Side-chain replacements in a minibinder against a Clostridium phage head closure protein

The target was a phage head closure protein from Clostridium.

Target sequence: MNDIIELECVAYKDSDDIGDTIKGETYWKKIYAKRKSITLSEFYQAQSQGLNPELKFELNSFEYDNNKNIRFEGKIYKILRTYESSLDKIEIVCKGIVNNASA

Starting minibinder: SLKKKVKKVVKILKKIGKIFKKLIKDVRSVRLTVRPGKRKNKKGEEIEYAPIKLEIFVKKFLIEFPVMVIKEGNKFSFKPGFAIYIMDNQ

All structures and binding changes described here were predicted by computation, and none was measured.

Round 1. The replacement p.Pro66Glu fell in the binder's third strand, where proline rested against target Phe62. Computed binding went down, and the starting sequence remained the working design. The variant could not be placed reliably, but a carboxylate probably made a poor neighbor for the aromatic ring.

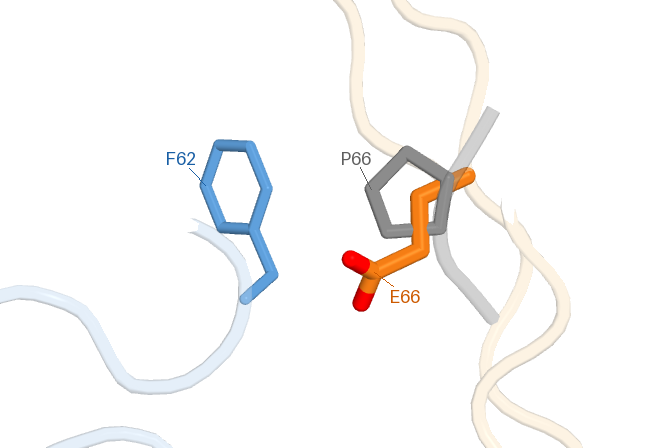
The site of p.Pro66Glu beside target Phe62, with the old side chain gray, the new one orange and target residues blue. Only one of the repeated predictions is pictured each time, with dashes for its possible hydrogen bonds; some don't hold up in repeat predictions, and the text doesn't count them.

Round 2. In the second strand, p.Lys53Arg changed a lysine that hydrogen-bonded to the backbone of target Phe62 and lay near the like-charged target Lys29. The variant underperformed in silico and was dropped. Its binding mode was uncertain; with the charge unchanged, the bulkier guanidinium group may have fitted less well.

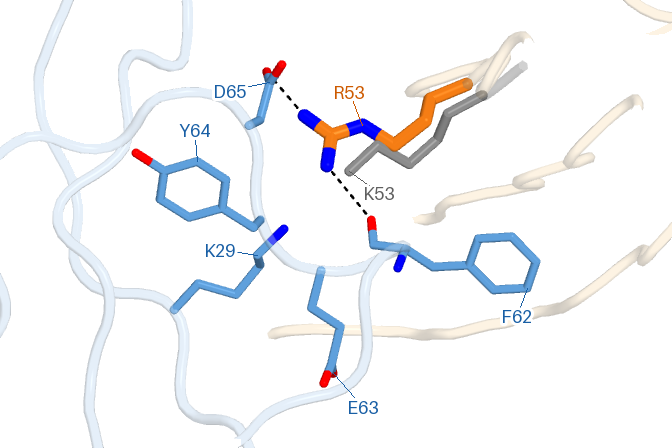
The site of p.Lys53Arg with target Lys29 and Phe62 through Asp65.

Round 3. The first-strand replacement p.Arg28Glu reversed the charge of a residue that only grazed target Ala11, Asp14 and Glu25. Computed binding held roughly level, so the working design kept arginine. Glu28 made a backbone-to-backbone hydrogen bond with target Asp14, and binder Phe57 gained packing on target Tyr12. A main-chain bond needs no particular side chain, which may explain the tolerance.

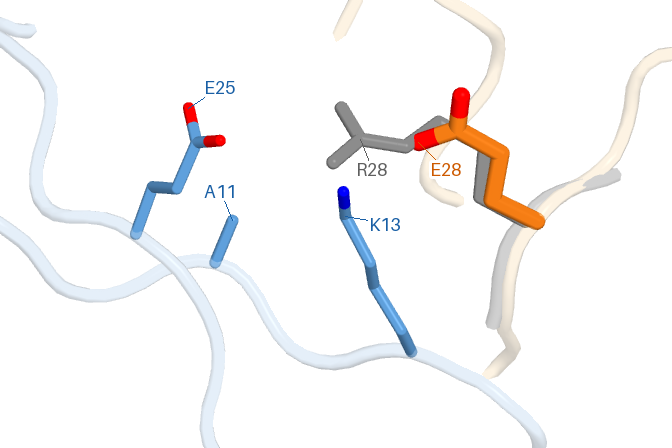
The site of p.Arg28Glu with target Ala11, Lys13 and Glu25.

Round 4. With p.Met68Lys, a third-strand methionine lying against target Phe62 became a charged residue of similar length. This was predicted to impair binding and was not kept. No dependable pose emerged, though an ammonium group would plausibly be costly to bury on this nonpolar surface.

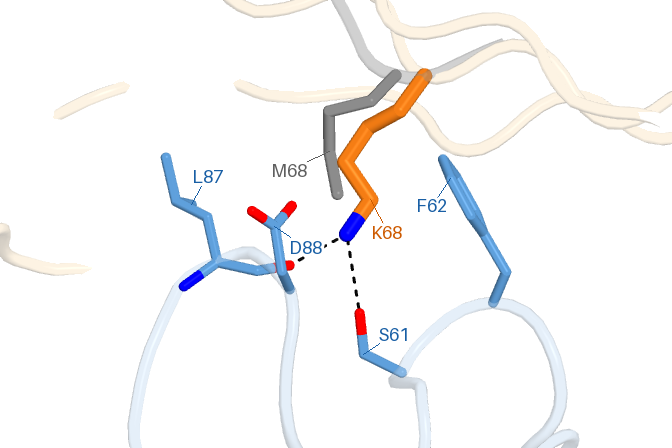
The site of p.Met68Lys with target Ser61, Phe62, Leu87 and Asp88.

Round 5. Next came p.Tyr49Gln in the second strand, where tyrosine hydrogen-bonded to target Glu84 and packed against target Leu87. Computed binding fell sharply, and tyrosine stayed. The complex was too uncertain to read, but glutamine, although able to hydrogen-bond, probably could not reproduce the ring's reach and packing surface.

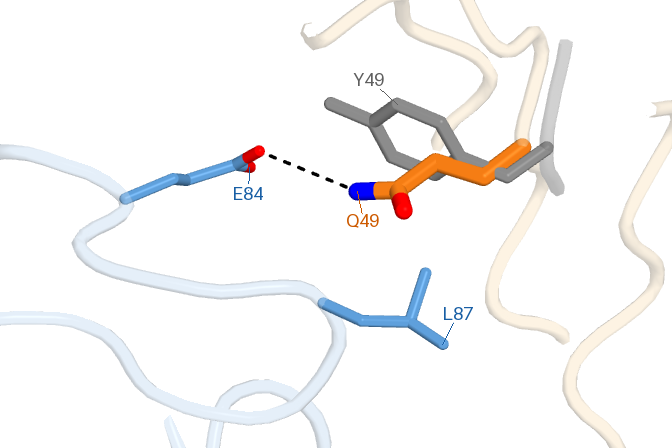
The site of p.Tyr49Gln with target Glu84 and Leu87.

Round 6. On the same strand, p.Ile47Tyr enlarged a residue in only glancing contact with target Leu87. The replacement was computed to be unfavorable and was set aside. It left no trustworthy pose, and so slight an original contact does not explain the loss.

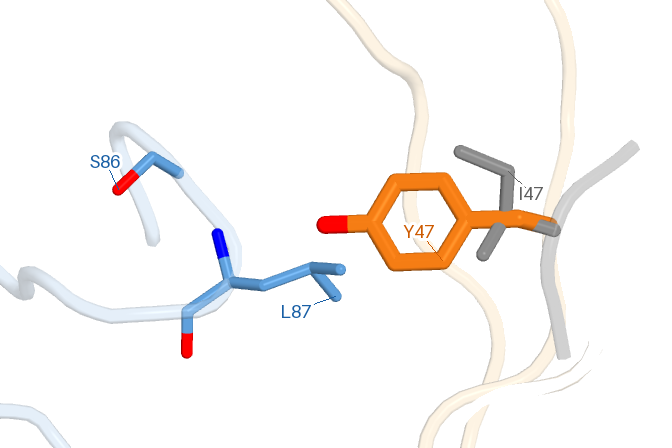
The p.Ile47Tyr variant laid onto the earlier design's pose, near target Ser86 and Leu87.

Round 7. The replacement p.Arg39Tyr altered a first-strand arginine that hydrogen-bonded to the backbone of target Glu84 and Ser85 while lying along Ser86 and Leu87. Binding was predicted to weaken, so arginine was retained. The variant's placement was unresolved; a rigid phenol presumably could not match a flexible side chain that donates several hydrogen bonds.

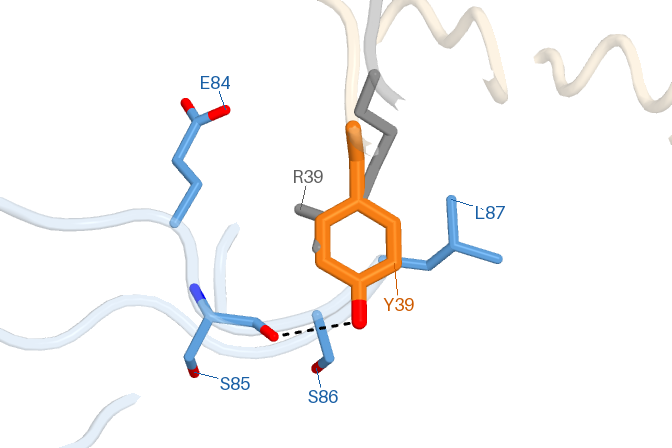
The site of p.Arg39Tyr with target Glu84 through Leu87.

Round 8. In a binder loop, p.Asp88Asn neutralized an aspartate that formed a salt bridge with target Arg71, sat near the like-charged target Glu6 and shared a main-chain hydrogen bond with target Trp28. The computed effect was about neutral, and the working design stood. Asn88 kept only the Trp28 bond, so the lost attraction and the relieved repulsion may have canceled.

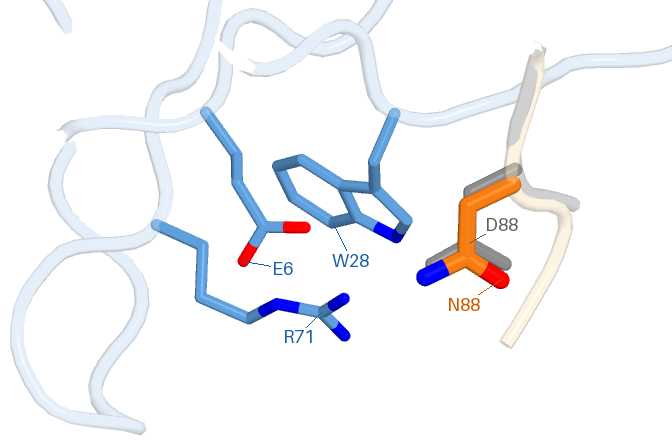
The site of p.Asp88Asn with target Glu6, Trp28 and Arg71.

Round 9. With p.Arg39Phe, a plain aromatic ring took the place of the arginine that engaged the target from Glu84 to Leu87. It underperformed in silico and was discarded. Again no pose was convincing. Taken with the tyrosine result, this suggested that ring packing could not make up for arginine's backbone hydrogen bonds.

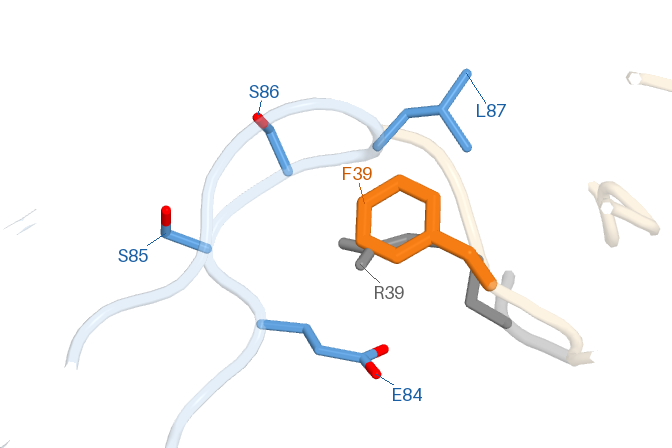
The site of p.Arg39Phe with target Glu84 through Leu87.

Round 10. The second-strand replacement p.Phe57Leu trimmed a residue packed against target Ala11 and Tyr27. It was computed to be strongly unfavorable and went no further. Leucine may have filled the space poorly in this background, but without a reliable pose the size of the drop remained unexplained.

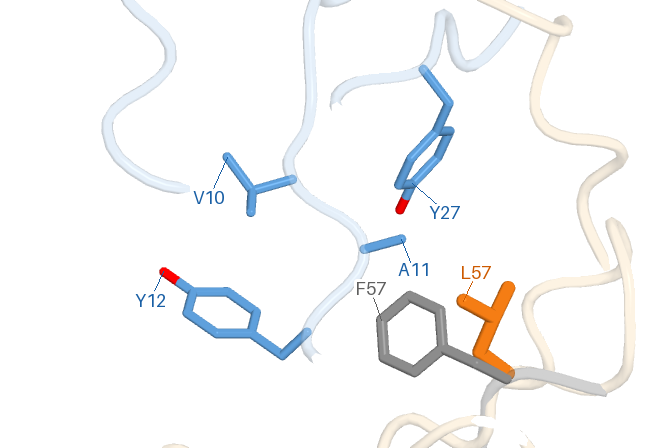
The p.Phe57Leu variant laid onto the earlier design's pose, with target Val10, Ala11, Tyr12 and Tyr27.

Round 11. The replacement p.Tyr49Arg put a positive charge where tyrosine contacted target Glu84 and Leu87. Computed binding went down, though less steeply than with glutamine, and the working design was unchanged. The geometry could not be established. Attraction to Glu84 may have softened the loss, but neither substitute offered an aromatic ring for Leu87.

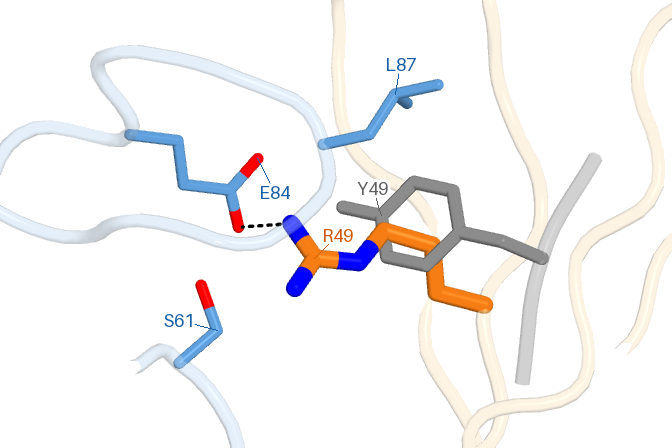
The site of p.Tyr49Arg with target Ser61, Glu84 and Leu87.

Round 12. Two residues along, p.Pro51Arg changed a second-strand proline that leaned on target Phe62. The variant outperformed the starting sequence in silico and became the working design. Arg51 formed a salt bridge with target Glu84 and a hydrogen bond to the backbone of target Leu87. Binder Lys53 also paired with target Asp65, and binder Met68 packed on Leu87. The long cationic side chain probably reached partners unavailable to proline, and restoring a backbone NH may have suited the strand.

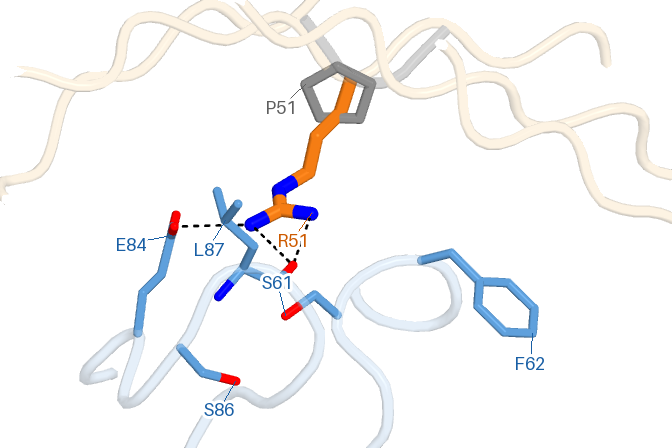
The site of p.Pro51Arg with target Ser61, Phe62, Glu84, Ser86 and Leu87.

Round 13. Two replacements came together, p.Phe57Gln in the second strand and p.Glu64Leu in the third. Phe57 had packed on target Ala11 and Tyr27, while Glu64 had formed a salt bridge with target Lys29. The pair was predicted to improve binding, and both were carried forward. Gln57 merely brushed target Tyr12, and Leu64 settled against target Phe62.

Elsewhere, binder Lys53 packed on Phe62 and no longer lay close to Lys29, binder Lys14 reached target Ile18, and binder Lys21 bonded to the backbone of target Ser15. Binder Arg28 lost a salt bridge to target Glu25, and binder Ser29 its packing on target Lys13. Fuller nonpolar cover of Phe62 may have helped, but neither replacement was tested alone, so the credit could not be divided. Despite the leucine result, position 57 evidently did not always need a ring.

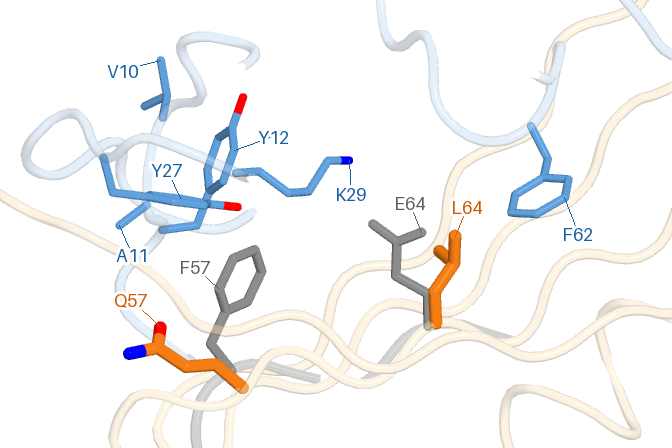
The sites of p.Phe57Gln and p.Glu64Leu with target Val10, Ala11, Tyr12, Tyr27, Lys29 and Phe62.

Round 14. In the first strand, p.Ser29Ala removed the hydroxyl from a residue hydrogen-bonded to the backbone of target Tyr12. Computed binding scarcely moved, and serine was kept. Ala29 packed against Tyr12 instead, perhaps an even trade for the hydrogen bond.

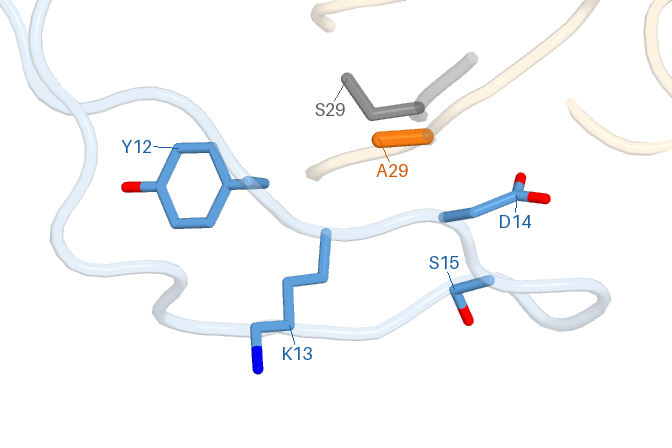
The site of p.Ser29Ala with target Tyr12 through Ser15.

Round 15. The loop replacement p.Asp88Asn was tried on the updated working design, where the aspartate still bonded to target Trp28 and sat between target Arg71 and Glu6. It made little difference in silico and was not adopted. The Trp28 backbone bond survived, while binder Lys14 and Lys21 lost their contacts with target Ile18 and Ser15, respectively. As before, the charge seemed to bring no net benefit.

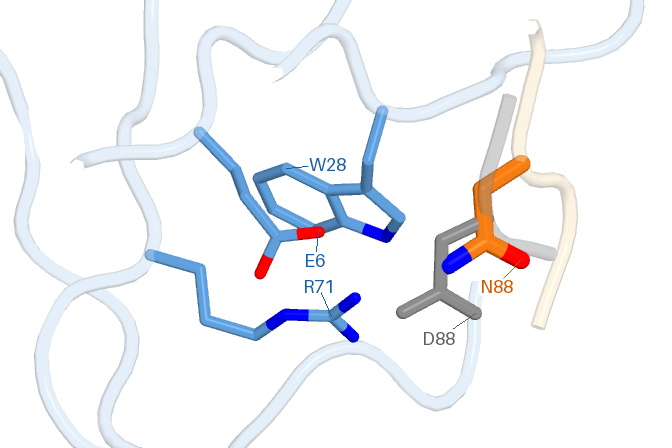
The site of p.Asp88Asn in the updated design, with target Glu6, Trp28 and Arg71.

Round 16. The replacement p.Glu55Lys reversed a second-strand charge. The glutamate by then only skimmed target Tyr27, although in the starting design it had lain near the like-charged target Asp65. Computed binding went up, and this variant became the working design. Lys55 formed a salt bridge with Asp65, and binder Lys53 regained its own. Binder Arg31 gave up its bridge to Asp65, and binder Lys21 lost its bond to target Ser15. The gain likely reflected a better charge match around that aspartate.

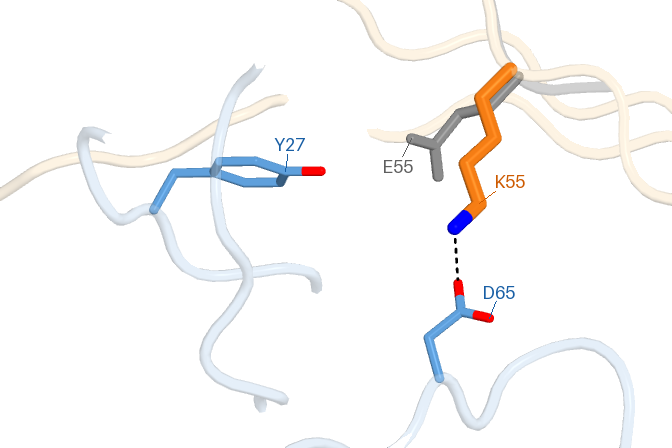
The site of p.Glu55Lys with target Tyr27 and Asp65.

The best design carried p.Pro51Arg, p.Glu55Lys, p.Phe57Gln and p.Glu64Leu. It far outperformed the start in silico, and its interface was predicted with confidence.

Final sequence: SLKKKVKKVVKILKKIGKIFKKLIKDVRSVRLTVRPGKRKNKKGEEIEYARIKLKIQVKKFLILFPVMVIKEGNKFSFKPGFAIYIMDNQ

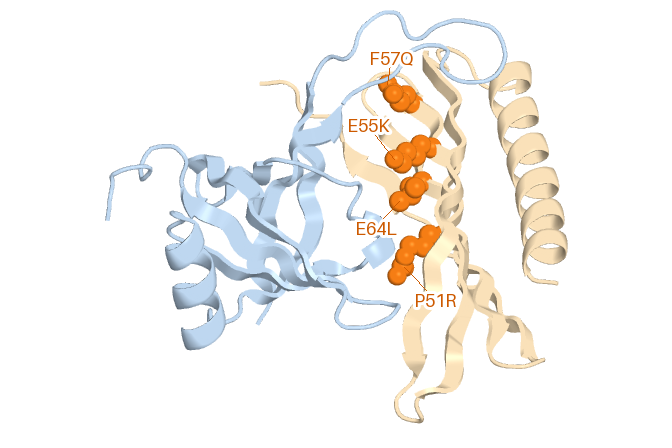
The whole final complex, with the target pale blue, the binder pale orange and side chains that differ from the start as orange spheres.

The predictions favored nonpolar cover for target Phe62 and Leu87, supplied in the final model by binder Leu64 and Pro66 on the former and Met68 and Ile70 on the latter. Around that patch they favored long, positive side chains: binder Arg39 for the backbone of target Glu84 and Ser85, Arg51 for the Glu84 carboxylate, and Lys53 and Lys55 for target Asp65. Position 49 did best with tyrosine, which served both Glu84 and Leu87.

Main-chain bonds from binder positions 28 and 88 to target Asp14 and Trp28 extended the modelled interface, and the side chains there, like that at 29, tolerated the changes tried. Gln57 ultimately bonded to the backbone of target Tyr12, but was supported only in company with Leu64. The predictions argued against glutamate at binder position 66, lysine at 68, aromatic rings at 39, tyrosine at 47, arginine at 53, leucine alone at 57 and loss of the tyrosine at 49.